Mutating an antibody Fv against phosphoribosylpyrophosphate synthetase

The target is phosphoribosylpyrophosphate synthetase from Hymenobacteraceae.

Target sequence: MELEEFNDLEEALAFLQSQGYTHTFHCDQNGWKCKETGQVYAPDQVALERCHRFQRWRRAHKVAVLYQVSVQDGTKGVIIDCCSTYGNALAGEYLLQMKLRQIKSEASGPLRP

Starting Fv, with its heavy (H:) and light (L:) chains each numbered sequentially: VH: QVQLQESGPGLVKPSETLSLTCTVSGFSVTDYALHWVRQAPGKGLEWLGVIYGPDITRYNTPFTSRLTISVDTSKNQFSLKLSSVTAADTAVYYCARSESQAFVHWGQGTLVTVSS VL: EIVLTQSPDFQSVTPKEKVTITCRASQSVSSNLHWYQQKPDQSPKLLIKHASTLESGIPSRFSGSGSGTDFTLTINSLEAEDAATYYCQQYDEKPLTFGQGTKLEIK

Here is the predicted structure of the unmutated complex.
């Protein structure tokens, strides 16, 4: 199922939750912190599976990027970047490195917009 | 090879429920966005709704109270039920699979006539 | 809901002519618009994705352009087999909507 099938972040999150992506990761000084467990993963322990940008919503006119991610311990979840102009520079660096690792790992084409 | 095929009764009485099944092959019904689209005779195309995976649905506004789209994973089928039909529901009904919300794969269509 | 209005509703055309069909959206859909061809008694066939991307297997005489509210489908040199009804479809938001159709006939 391509994430481009969804116009709405809520639809995409509901679908991913039904597929076992039940955890949310936030930027931490030492990597990515899982909201549900409190565990902090080093930046290179969180692998990007895919991402998609949502630009228009029925209720909000905000840009957000949904990152579908996993770790080797079997935990699957999402990162939501609200794309603020004054966003967290550390989170931006973590996200960039995560994208670069995915590209190298797949010997693959571009990430989806 | 990707295929979709609609099946169901061609005649439905007013006030009854229109029920159609789309049988798919070449993919699993839970892996793609699957839609119903209809076309009244001599008219344009009308999107009815979509199902994502087993149970996430979106319906076109006029149909939210009458339309149910569901999946039968064991038979690799998805279905449409439209309750309380009138003559205005007479149309060719298509099932379709989308890619980037483009309808790349269509069934052949089945005409359903609502008449006494 | 986004309304798509096509022009013209109907056009009788001569083979080898350049044909243009327009689609106007009631609000911006960015480039989130597809084009379909439908021949009598057939399912629609995808021609153009995302305003301008030609679908695999579609002849190069078909092209799409536009963004925002105004879109154009062009057939550079009409063939007899291009007699059909053409629909635009937006996917900027749900519900997904189609234009009313433009019927092309051969003179």

Every structure and binding effect described here is predicted by computer, and none has been measured in a laboratory.

The first design, H:Ile56Val + L:Tyr91Asn + L:Glu93Arg, outperforms the starting Fv in silico. In CDR-H2, H:Val56 rests against target Ala14, which isoleucine only grazed. In CDR-L3, L:Asn91 keeps the backbone hydrogen bond to target Asn7 and adds one through its side chain, while L:Lys94 gains packing against target Glu11. These gains may outweigh the costs: L:Arg93 turns a salt bridge with target Arg56 into a meeting of like charges, and some heavy-chain contacts with target Met1 and Glu5 disappear. No single mutation can be credited, and all three carry forward.

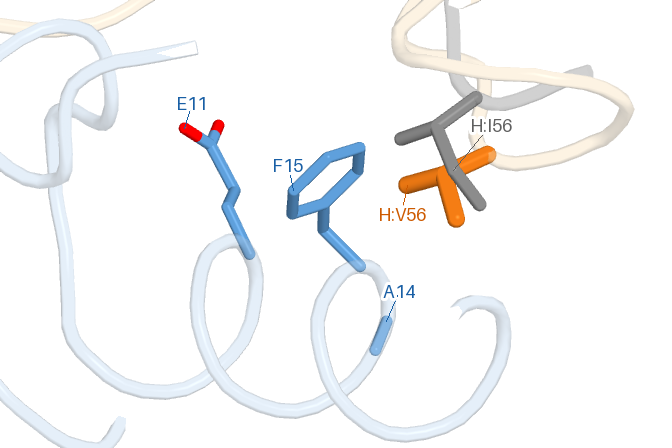
H:Ile56Val near target Glu11, Ala14 and Phe15, with the old side chain gray, the new one orange and target residues blue. Each close-up shows one of several predicted models, with close polar atoms joined by dashes; the text goes by what most predictions agree on, which may be fewer bonds.

H:Asp31Pro + H:Tyr52Leu + H:Gly53Asn underperforms the best design so far by a wide computed margin and is dropped. Beforehand, H:Tyr52 lies against target Met1 and Phe6, while H:Asp31 and H:Gly53 only skim the surface. The mutant cannot be placed reliably on the target, so losing the aromatic ring and restricting the loop backbones are only possible causes.

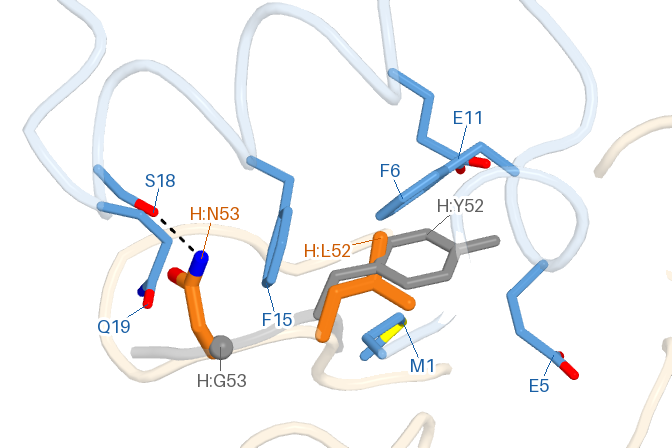
H:Tyr52Leu and H:Gly53Asn, with target residues including Met1, Phe6 and Phe15.

With H:Pro54Asp + L:Lys94Asp, the design underperforms heavily in silico, and neither mutation is kept. H:Pro54 makes little contact, but L:Lys94 hydrogen-bonds to target Asn7 and forms a salt bridge with target Glu11. No dependable structure emerges for the mutant. A short, negative aspartate would plausibly lose that bridge and repel the glutamate, though its effect is not isolated.

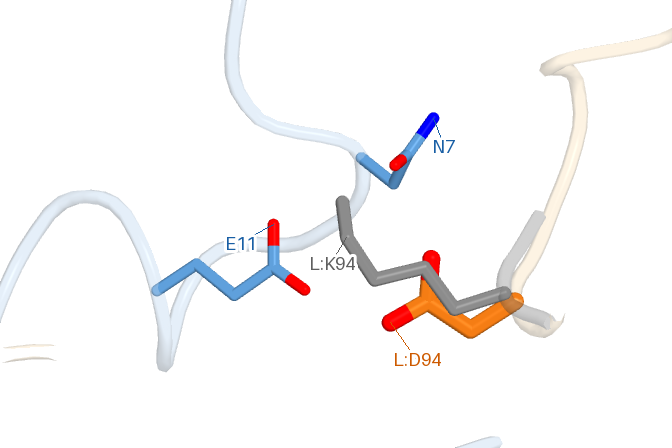
L:Lys94Asp laid onto the earlier design's pose, beside target Asn7 and Glu11.

H:Asp55Thr outperforms the best design so far in silico and is carried forward. Both side chains merely brush target Ser18, so the contacts do not explain the gain. One possibility is that removing a negative charge helps near a target surface rich in glutamates.

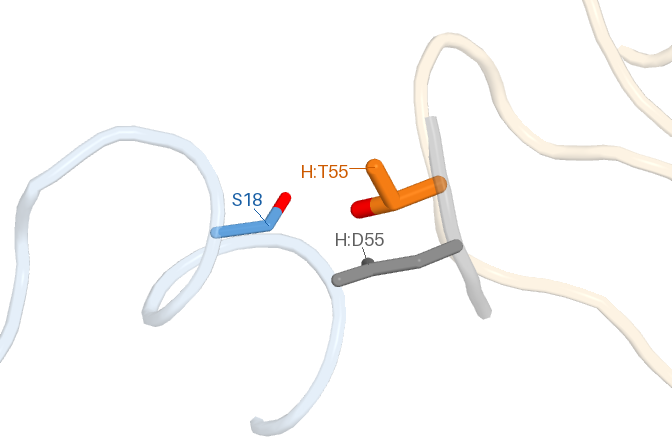
H:Asp55Thr beside target Ser18.

Next comes H:Tyr52Phe + L:Asp92Glu + L:Arg93Ser, which underperforms in silico and is set aside. H:Phe52 preserves the packing against target Met1 and Phe6 and also reaches Glu11. In the light chain, the salt bridge from L:Asp92 to target Arg56 is lost, as is the packing of L:Arg93 against the same residue. Those losses seem the likelier cause. Glutamate has the charge of aspartate but is longer, so even this conservative exchange may disturb an ion pair.

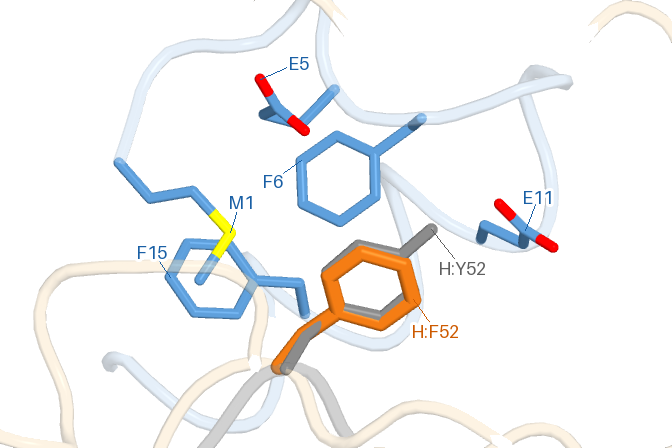
H:Tyr52Phe among target Met1, Glu5, Phe6, Glu11 and Phe15.

H:Gln101Tyr, in CDR-H3, greatly underperforms in silico, so glutamine stays. H:Gln101 nestles against target Glu5, bonds to it through the backbone, and hydrogen-bonds to target Asn7 through its side chain. The mutant's binding position is uncertain, but a bulky, rigid ring may not fit this polar site.

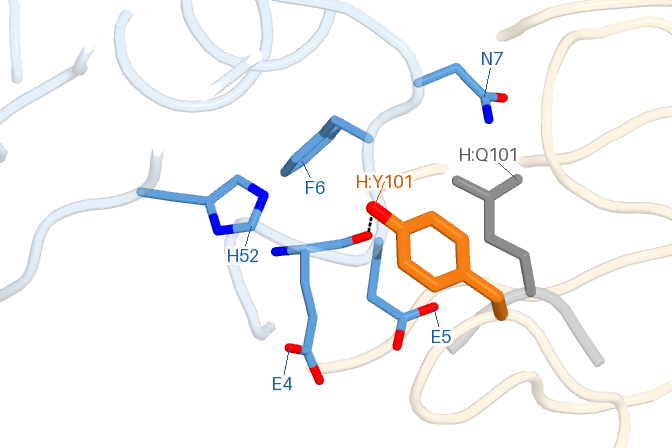
H:Gln101Tyr with target Glu4, Glu5, Phe6, Asn7 and His52.

L:Glu55Gln performs about level with the best design so far in silico and is not adopted. Neither side chain at this CDR-L2 position holds a lasting contact with the target, which probably explains why removing the charge matters so little.

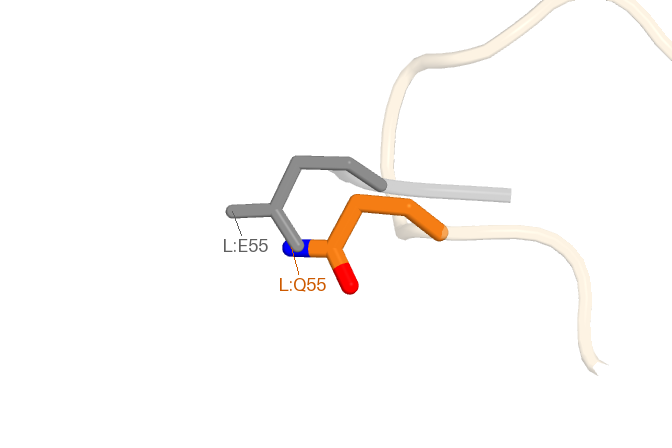
L:Glu55Gln, with no target residue close enough to draw.

The design carrying H:Arg58Trp underperforms severely in silico and is discarded. H:Arg58 lies along target Glu11 and forms a salt bridge with it, whereas tryptophan hardly reaches that residue. Nearby, H:Val56 also loses its packing against target Ala14. A large neutral ring appears to be a poor substitute for a flexible, positive side chain facing a carboxylate.

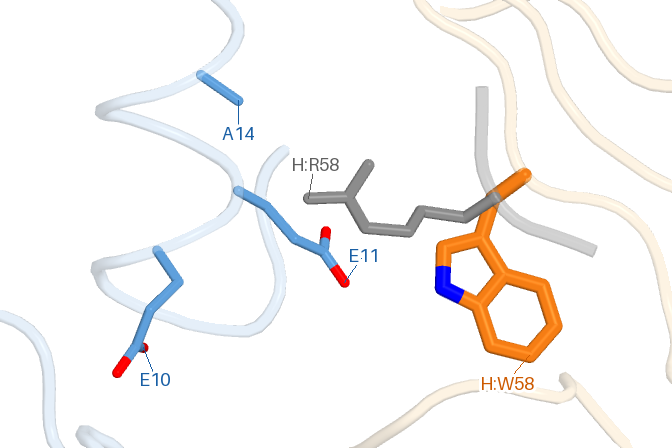
H:Arg58Trp near target Glu10, Glu11 and Ala14.

H:Val56Ile, which restores the starting residue, roughly matches the best design so far in silico, and valine remains. Isoleucine now extends the packing from target Ala14 to Phe15 and Ser18, and H:Gln101 gains a hydrogen bond to the backbone of target Phe6. Extra contacts thus need not improve predicted binding. The result also suggests that the first design owes its gain mainly to the light-chain mutations.

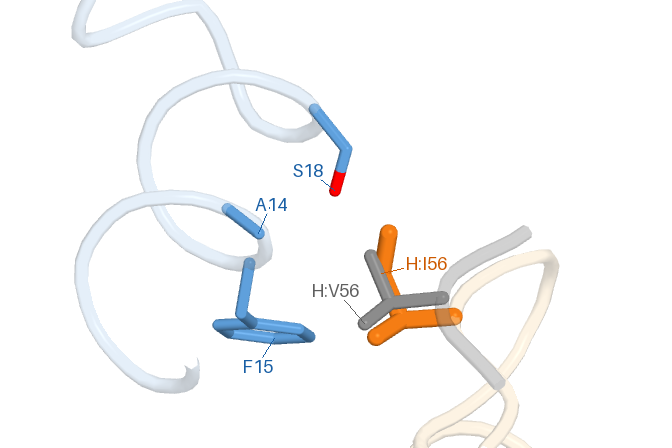
H:Val56Ile beside target Ala14, Phe15 and Ser18.

H:Arg58Ser + H:Glu99Gln + L:Asp92Pro underperforms in silico and is not retained. H:Ser58 offers target Glu11 a hydrogen bond in place of a salt bridge. L:Pro92 leans on target Trp57 but gives up the bridge to Arg56, and L:Lys94 loses its hydrogen bond to target Asn7. H:Gln99, like the glutamate, only grazes target Glu5. The new neutral contacts probably fail to make up for the lost charge pairs.

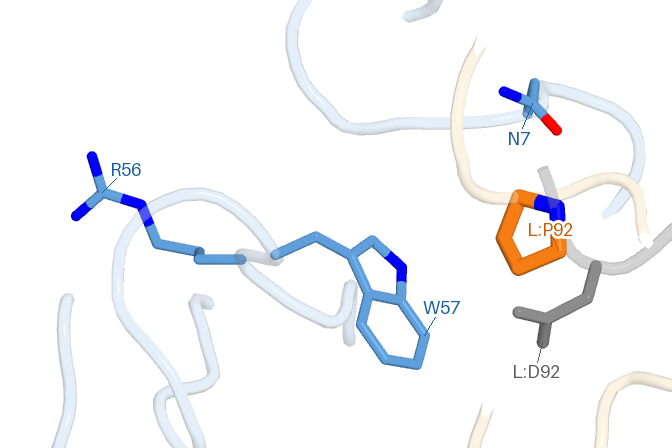
L:Asp92Pro with target Asn7, Arg56 and Trp57.

The pair H:Pro54Lys + H:Gln101Thr outperforms the best design so far in silico, and both mutations carry forward. H:Thr101 keeps the backbone hydrogen bond to target Glu5, although glutamine's packing there and its bond to target Asn7 are gone. L:Arg93 also stops packing against target Arg56. However, the backbone of H:Glu99 now bonds to target Glu5, so the smaller threonine may let CDR-H3 settle around that residue. H:Lys54 has no persistent contact, but its charge could suit the acidic surface from a distance. Either mutation, or both, could be responsible.

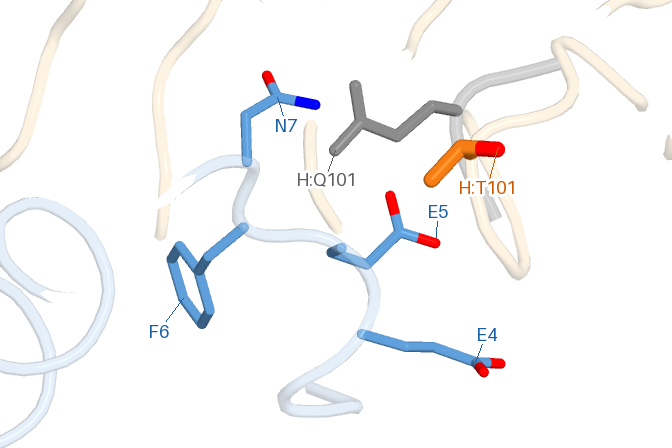
H:Gln101Thr with target Glu4, Glu5, Phe6 and Asn7.

With H:Arg58Glu + H:Ser98Tyr, the design underperforms sharply in silico and is dropped. The original residues supply a salt bridge to target Glu11 and a hydrogen bond to target Glu5, respectively. The modelled complex is too uncertain to show new contacts. H:Glu58 would presumably repel its former partner, while H:Tyr98 could crowd a space suited to a small hydroxyl side chain.

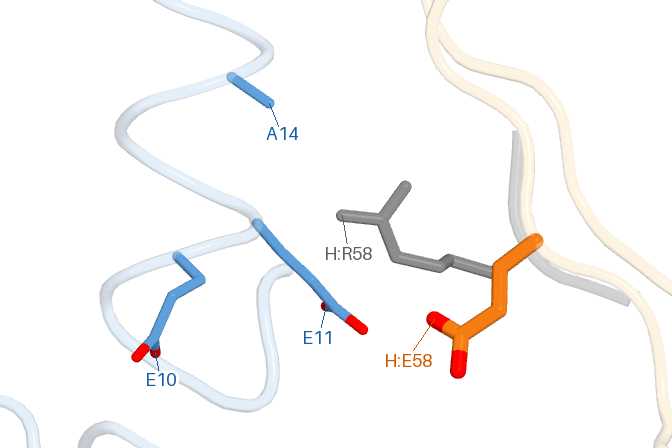
H:Arg58Glu laid onto the earlier design's pose, near target Glu10, Glu11 and Ala14.

H:Val56Ile + L:Lys94Leu falls far short of the best design so far in silico and is not kept. It yields no trustworthy bound structure. Since H:Val56Ile alone makes little difference in an earlier design, suspicion falls on L:Leu94. Leucine retains hydrocarbon bulk but cannot reproduce lysine's hydrogen bond to target Asn7 or its salt bridge to target Glu11.

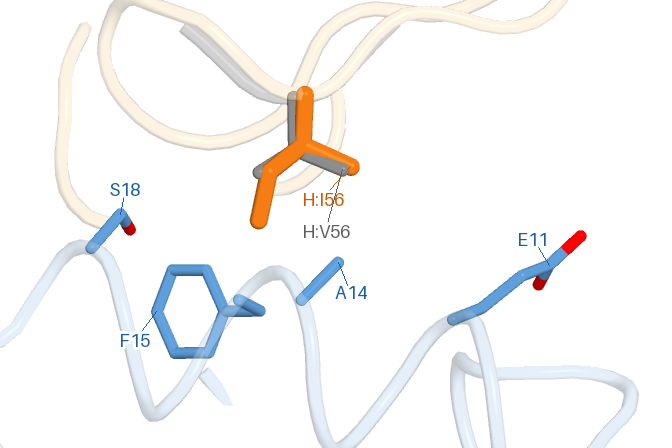
H:Val56Ile laid onto the earlier design's pose, with target Glu11, Ala14, Phe15 and Ser18.

H:Gly53Phe underperforms by a large margin in silico, so glycine stays. Glycine only skims target Met1 and Phe15, while the new ring presses against target Phe15, Ser18 and Gln19. Meanwhile, the backbone bond from H:Glu99 to target Glu5 disappears. Added bulk in CDR-H2 may shift the antibody enough to disturb CDR-H3.

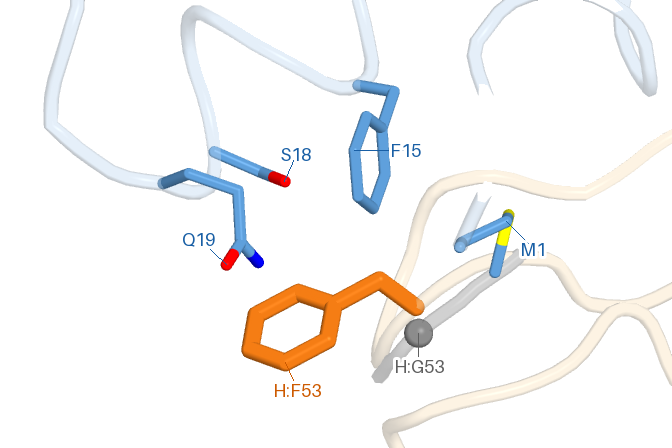
H:Gly53Phe among target Met1, Phe15, Ser18 and Gln19.

L:Glu55Gln + L:Asn91Tyr + L:Arg93Glu, which restores the starting CDR-L3, underperforms in silico and is set aside. L:Gln55 remains out of steady contact. L:Glu93 regains the salt bridge to target Arg56, and L:Tyr91 packs against target Glu5 and Asn7 and hydrogen-bonds to Glu5, as some early heavy-chain contacts return. These apparent gains do not explain the outcome. The losses may matter more: the side-chain bond from L:Asn91 to target Asn7, and again the backbone bond from H:Glu99 to target Glu5.

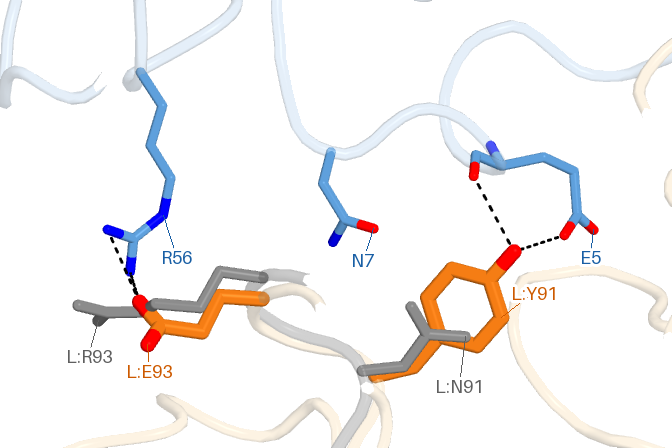
L:Asn91Tyr and L:Arg93Glu with target Glu5, Asn7 and Arg56.

The best design overall is H:Pro54Lys + H:Asp55Thr + H:Ile56Val + H:Gln101Thr + L:Tyr91Asn + L:Glu93Arg. It far outperforms the starting Fv in silico, and its interface is predicted with confidence.

Final sequence: VH: QVQLQESGPGLVKPSETLSLTCTVSGFSVTDYALHWVRQAPGKGLEWLGVIYGKTVTRYNTPFTSRLTISVDTSKNQFSLKLSSVTAADTAVYYCARSESTAFVHWGQGTLVTVSS VL: EIVLTQSPDFQSVTPKEKVTITCRASQSVSSNLHWYQQKPDQSPKLLIKHASTLESGIPSRFSGSGSGTDFTLTINSLEAEDAATYYCQQNDRKPLTFGQGTKLEIK

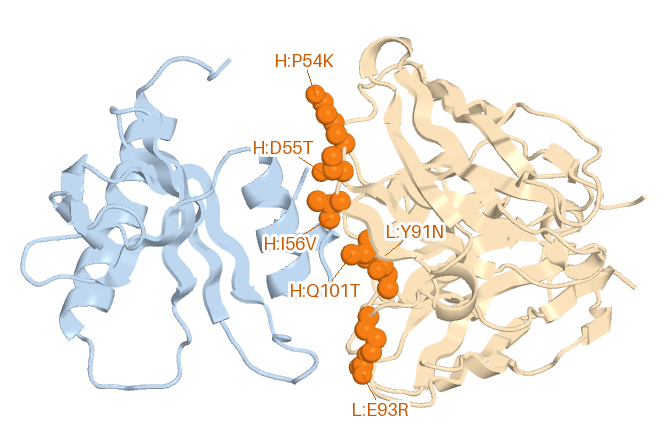
The whole final complex, with the target pale blue, the binder pale orange and side chains that differ from the start as orange spheres.

Against this target, the predictions favor complementary charges at specific sites: positive H:Arg58 and L:Lys94 facing target Glu11, and the short, negative L:Asp92 facing target Arg56. Every design that replaces one of these underperforms, although only H:Arg58 is mutated alone. They also favor a compact polar network, with H:Ser98 and the backbone from H:Glu99 to H:Thr101 holding target Glu5, and L:Asn91, L:Asp92 and L:Lys94 bonding to target Asn7. L:Arg93 accompanies L:Asn91 in the best design, but its own value is unresolved.

For nonpolar contact, the favored arrangement is an aromatic residue, H:Tyr52, against target Met1 and Phe6, and either H:Val56 or H:Ile56 against target Ala14. At the edge, neutral H:Thr55 is preferred to aspartate. The changes to avoid are bulky rings in place of H:Gly53, H:Arg58 or H:Thr101, acidic residues opposite target Glu11, and new packing that comes at the cost of the CDR-H3 backbone bonds to target Glu5.